Biochemist: Our target is a tail protein from an archaeal source, possibly just one domain of it: MAAQLTFETTYQKQPSGTKGINDWMELNCSPATEVFRVTSDADGDFFYCNKISRAKAVMVQNHGATFATGVSRDTPKITIRNGTTTMNAKITIGHTATAECFSVIVIGEL

The starting design is a 90-residue minibinder: SLSLKERIKSLIRSLFPDVEIEEDDDDDDDEDQIQILFEIVIPGDGDDSSSSSTRIYFALIFDENDSEDEIKRIIELPSSNSRLRIIINQ

Where does it sit?

Structural biologist: Its third strand pairs with the target strand running from Lys56 to Val60. All the structures and binding outcomes here are computed, not measured.

Biochemist: Each design mutates the best binder so far, our template. Arg55, on the third strand, grazes target Val60, Gln61 and Asn62. Is Arg55 to Pro predicted to strengthen or weaken binding?

Structural biologist: Neither; predicted binding stays about the same, so the template stands. The variant has no reliable pose to explain why.

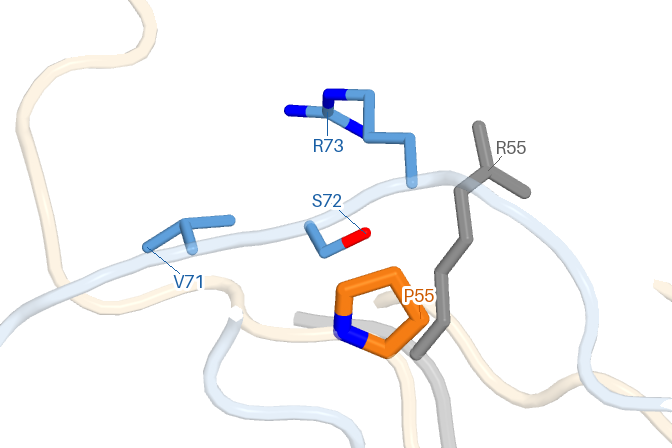
Arg55 to Pro beside target Val71, Ser72 and Arg73, with the old side chain gray, the new one orange and target residues blue. In every panel, a dashed line is a polar contact in that particular model; the discussion ignores those that don't recur across predictions.

Biochemist: Along that strand, Phe58 rests against target Met59. Would the Phe58 to Ala variant bind better or worse?

Structural biologist: About the same, by prediction. Alanine only brushes target Val58 and Met59, suggesting the ring is dispensable here. With no gain, Phe58 stays.

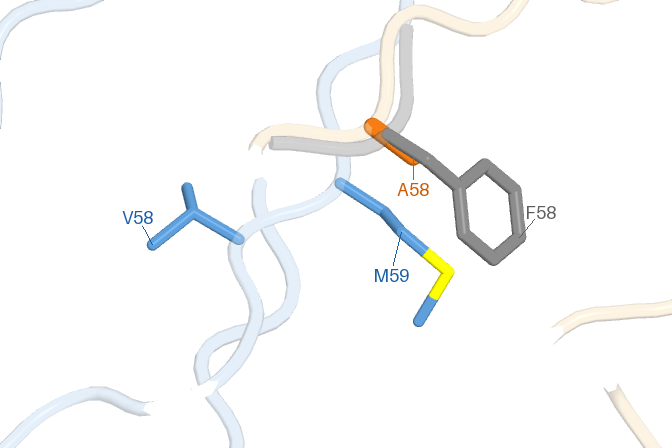
Phe58 to Ala, with target Val58 and Met59.

Biochemist: Arg85, in the second helix, just reaches target Thr75. How does Arg85 to Leu alter recognition?

Structural biologist: Predicted recognition worsens, so arginine remains. The variant's placement is uncertain, and that faint original contact doesn't explain the loss.

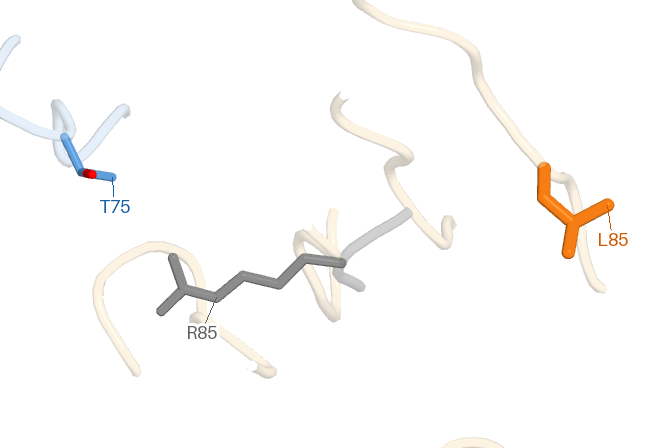
Arg85 to Leu, overlaid on the earlier pose, with target Thr75.

Biochemist: Neither loop residue Asp27 nor helix residue Ile86 steadily touches the target. Does combining Asp27 to Glu with Ile86 to Val strengthen or weaken the complex?

Structural biologist: It does neither in the model, and both are set aside. The new residues also lack steady contacts, which may be why these conservative changes matter little.

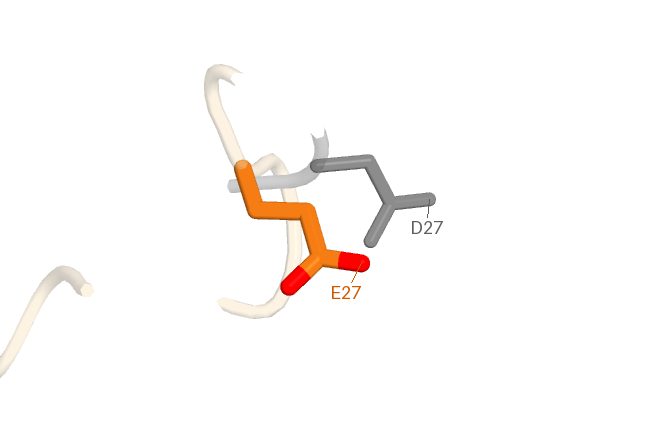
Asp27 to Glu, with no target residue near enough to draw.

Biochemist: Gln33, on the second strand, skims target Ile80 and Asn82. How's binding affected by Gln33 to Asp?

Structural biologist: It isn't, really, according to the prediction. No dependable pose shows what aspartate does, and we keep glutamine.

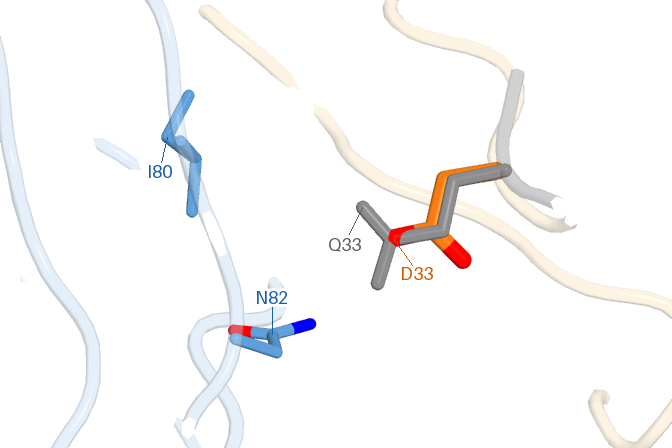
Gln33 to Asp, with target Ile80 and Asn82.

Biochemist: Asp63, on the third strand, forms a salt bridge with target Arg54. Is Asp63 to Tyr predicted to strengthen or weaken binding?

Structural biologist: It's predicted to strengthen it. Tyrosine lies against target Arg54 and hydrogen-bonds to target Asn82 and the Ala55 backbone. A ring tipped with a hydroxyl probably suits this spot by offering both packing and polar bonding. Elsewhere, binder Asp26 and Glu70 gain salt bridges to target Lys77 and Lys56, respectively. This becomes the template.

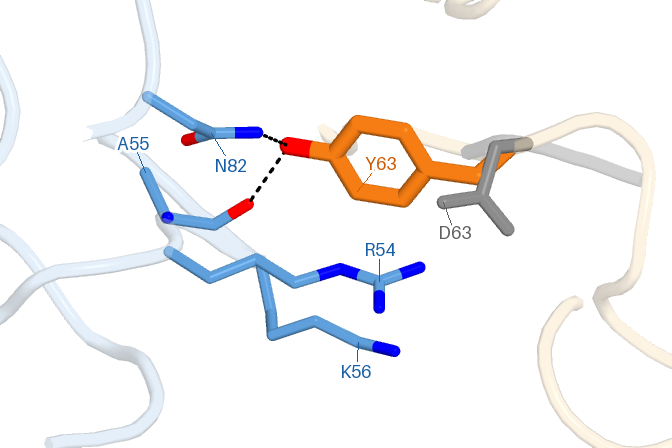
Asp63 to Tyr, with the binders superposed beside target Arg54, Ala55, Lys56 and Asn82.

Biochemist: Binder Arg55 now presses against the like-charged target Arg73, while the binder's own Arg73, in the second helix, has no steady contact. Would a variant with Arg55 to Tyr and Arg73 to Ile bind better or worse?

Structural biologist: Far worse than the template, by prediction, so both are dropped. Removing a possible repulsion isn't enough, and with paired mutations and no trustworthy pose, I can't assign blame.

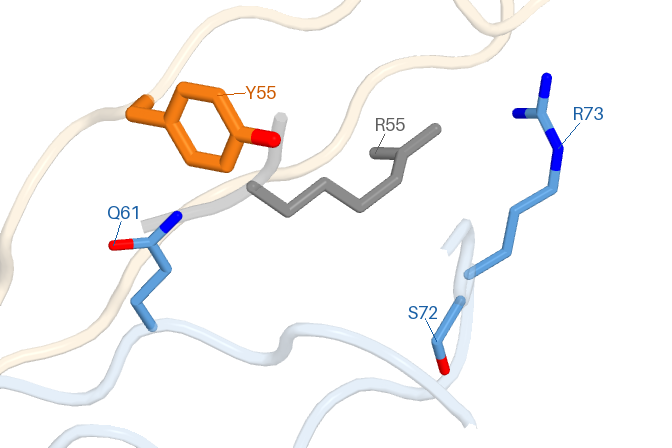
Arg55 to Tyr, overlaid on the earlier pose, with target Gln61, Ser72 and Arg73.

Biochemist: Asp24, on the first strand, makes a salt bridge with target Lys77. How does Asp24 to Leu alter recognition?

Structural biologist: Predicted recognition improves greatly, and Leu24 joins the template. Leucine only grazes target Ile78, but the binder shifts: its Ile56 meets target Gln61 and its Ile61 meets target Ala55, while some polar links to target Lys77, Ile78 and Ile80 disappear. The benefit may come from this reseating, since leucine's own contact explains little.

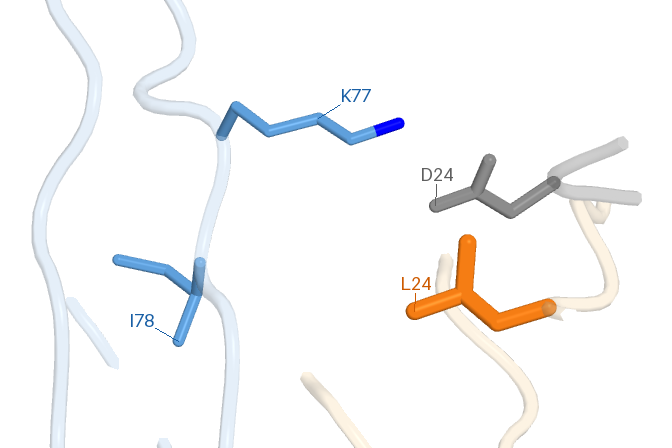
Asp24 to Leu, with the binders superposed beside target Lys77 and Ile78.

Biochemist: Ile61, on the third strand, nestles against target Ala55, Lys56 and Ile80, pairing backbones with that lysine. Does Ile61 to Leu strengthen or weaken the complex?

Structural biologist: It sharply weakens the modelled complex, so Ile61 stays. Leucine keeps those contacts except Ala55, and binder Glu70 comes near the like-charged target Glu109. Isoleucine branches next to the backbone, which favors strands and may fit better here.

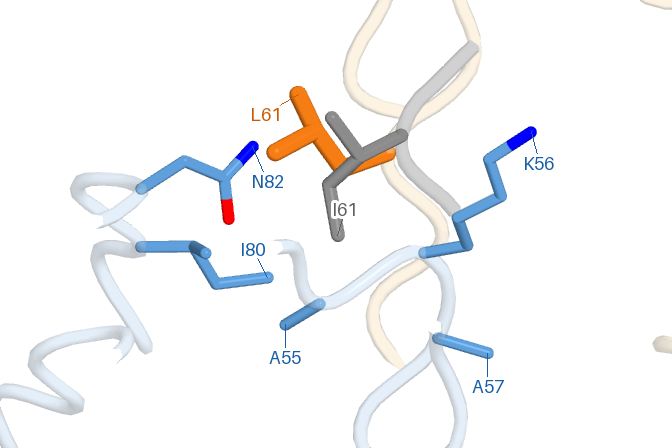
Ile61 to Leu, with target Ala55, Lys56, Ala57, Ile80 and Asn82.

Biochemist: Tyr57, on the same strand, pairs backbones with target Val60 and leans on target Thr75, Pro76 and Ile78. How's binding affected by Tyr57 to Ile?

Structural biologist: Very negatively, in the prediction, and we retain tyrosine. No convincing pose emerges, but perhaps isoleucine cannot cover the patch that the broad ring spans.

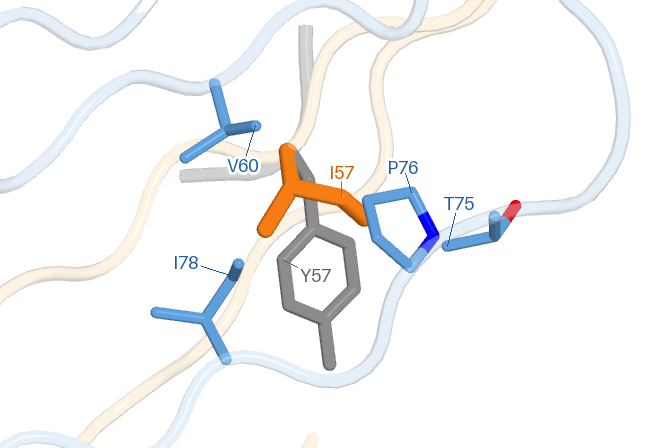
Tyr57 to Ile, with target Val60, Thr75, Pro76 and Ile78.

Biochemist: Leu24 brushes target Ile78, and Tyr63 hydrogen-bonds to target Arg54. Is Leu24 to Asp with Tyr63 to Ser predicted to strengthen or weaken binding?

Structural biologist: It's predicted to weaken it greatly, so the template holds. The pose is uncertain. Losing both previously helpful side chains is the likely cause, though their shares can't be separated.

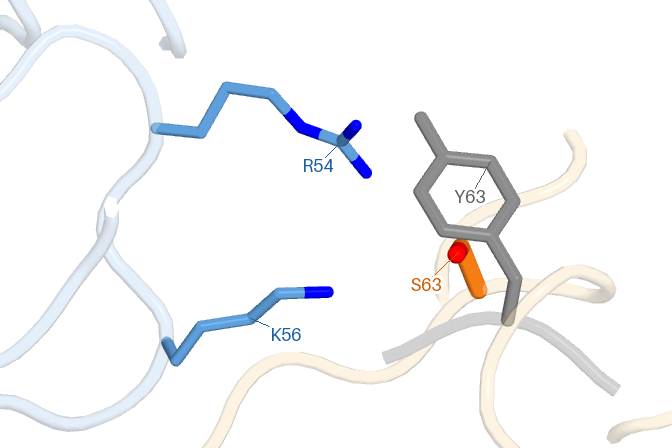
Tyr63 to Ser, with target Arg54 and Lys56.

Biochemist: Loop residue Asp47 has no steady contact, and Asn81, in the second helix, hardly reaches target Cys29. Would a variant with Asp47 to Pro and Asn81 to Leu bind better or worse?

Structural biologist: Better, by prediction, and both enter the template. Pro47 rests on target Gly70, while Leu81 settles among target Ala57, Met59, Ile105 and Ile107, a hydrophobic patch that plausibly prefers leucine to a polar amide. The pose also moves, bringing binder Thr54 and Arg55 against the target loop around Ser72. Neither mutation can take sole credit.

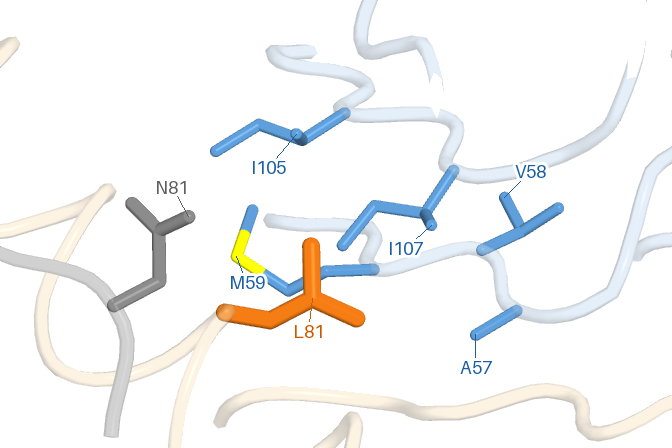
Asn81 to Leu, with the binders superposed beside target Ala57, Val58, Met59, Ile105 and Ile107.

Biochemist: Further along that helix, Leu84 contacts target Leu27 and Ile105. How does Leu84 to Arg alter recognition?

Structural biologist: Predicted recognition worsens severely, so leucine stays. Arginine finds no steady partner, the pose shifts, and binder Leu77 and Leu81 leave target Ala57. This greasy surface probably accommodates a charge poorly.

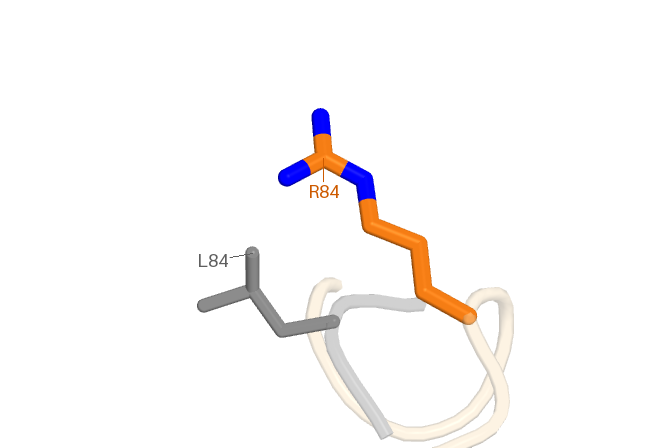
Leu84 to Arg, with the binders superposed and no target residue near enough to draw.

Biochemist: Pro47 sits against target Gly70. Does Pro47 to Gly strengthen or weaken the complex?

Structural biologist: Neither, in the model, and proline remains. Glycine only skims target Gly70, and binder Leu81 loses touch with target Ala57. The proline ring seems inessential, hinting that Leu81 matters more in that earlier pair.

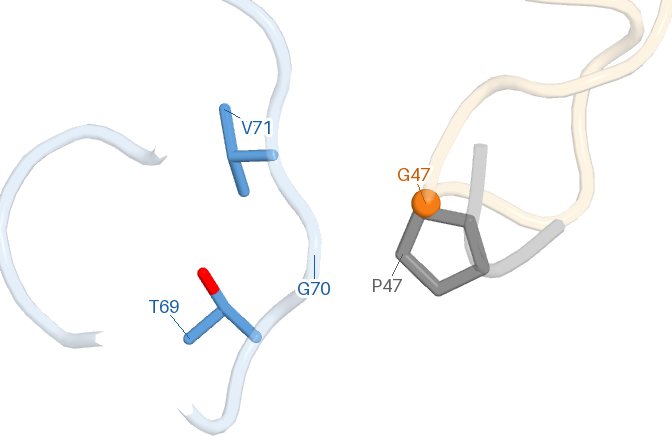
Pro47 to Gly, with the binders superposed beside target Thr69, Gly70 and Val71.

Biochemist: In this template, Arg55 makes a backbone hydrogen bond to target Ser72 and a salt bridge with target Asp74. How's binding affected by Arg55 to Pro?

Structural biologist: Negatively, the prediction says, so we keep arginine. Proline touches target Arg73 but loses both interactions; it has neither a charge nor a backbone amide hydrogen. The starting design probably tolerates this mutation because its Arg55 has no such bonds to lose.

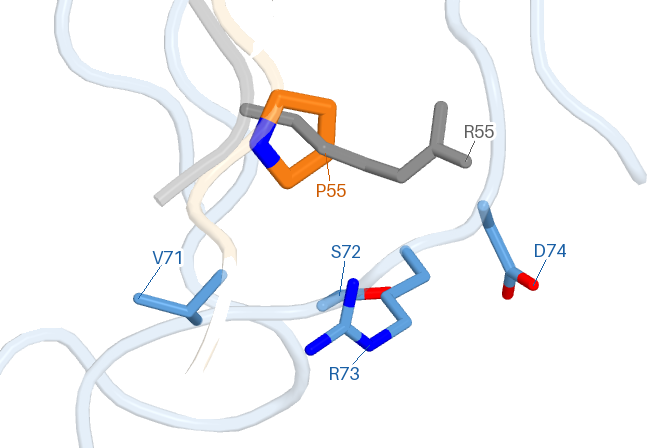
Arg55 to Pro, with target Val71, Ser72, Arg73 and Asp74.

Biochemist: Arg55 has those same partners, and Ile88, in the second helix, lies against target Phe7, Val35 and Ile105. Is Arg55 to Pro with Ile88 to Leu predicted to strengthen or weaken binding?

Structural biologist: It's predicted to weaken it greatly, and neither is kept. Pro55 has no steady contact. Leu88 loses target Phe7, though it gains contact with target Ser103 and a backbone hydrogen bond to target Arg37. The drop exceeds that for proline alone, suggesting leucine adds a cost in this combination.

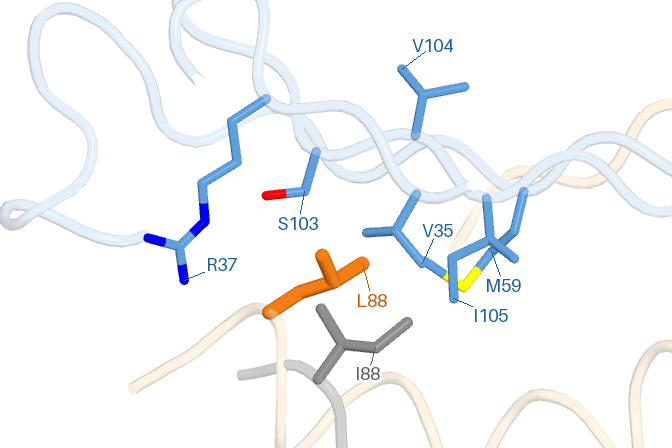
Ile88 to Leu, with target Val35, Arg37, Met59, Ser103, Val104 and Ile105.

Biochemist: Which design is best overall?

Structural biologist: The one carrying Asp24 to Leu, Asp47 to Pro, Asp63 to Tyr and Asn81 to Leu. Its interface is confidently modelled, and it's predicted to bind far better than the start: SLSLKERIKSLIRSLFPDVEIEELDDDDDDEDQIQILFEIVIPGDGPDSSSSSTRIYFALIFYENDSEDEIKRIIELPSSLSRLRIIINQ

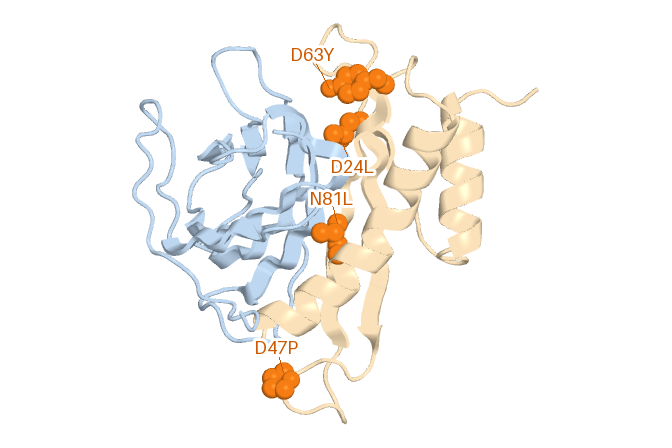
The whole final complex, with the target pale blue, the binder pale orange and side chains that differ from the start as orange spheres.

Biochemist: So what does this target want from a binder?

Structural biologist: The predictions favor a strand whose Tyr57, Ala59 and Ile61 pair backbones with target Val60, Val58 and Lys56. On that binder strand, they prefer tyrosine at 57, isoleucine at 61, tyrosine at 63 beside target Arg54, and arginine at 55 once it reaches target Asp74. They also favor leucine over aspartate at binder position 24, and a hydrophobic helix face, with binder Leu77, Leu81, Leu84 and Ile88 covering the surface around target Met59 and Ile105.

Binder positions 47 and 58 tolerate smaller residues. The models argue against arginine at 84, leucine at 85 and proline at an engaged position 55. Even trading isoleucine for leucine at 61 is best avoided, since shape appears to count there as well as hydrophobicity.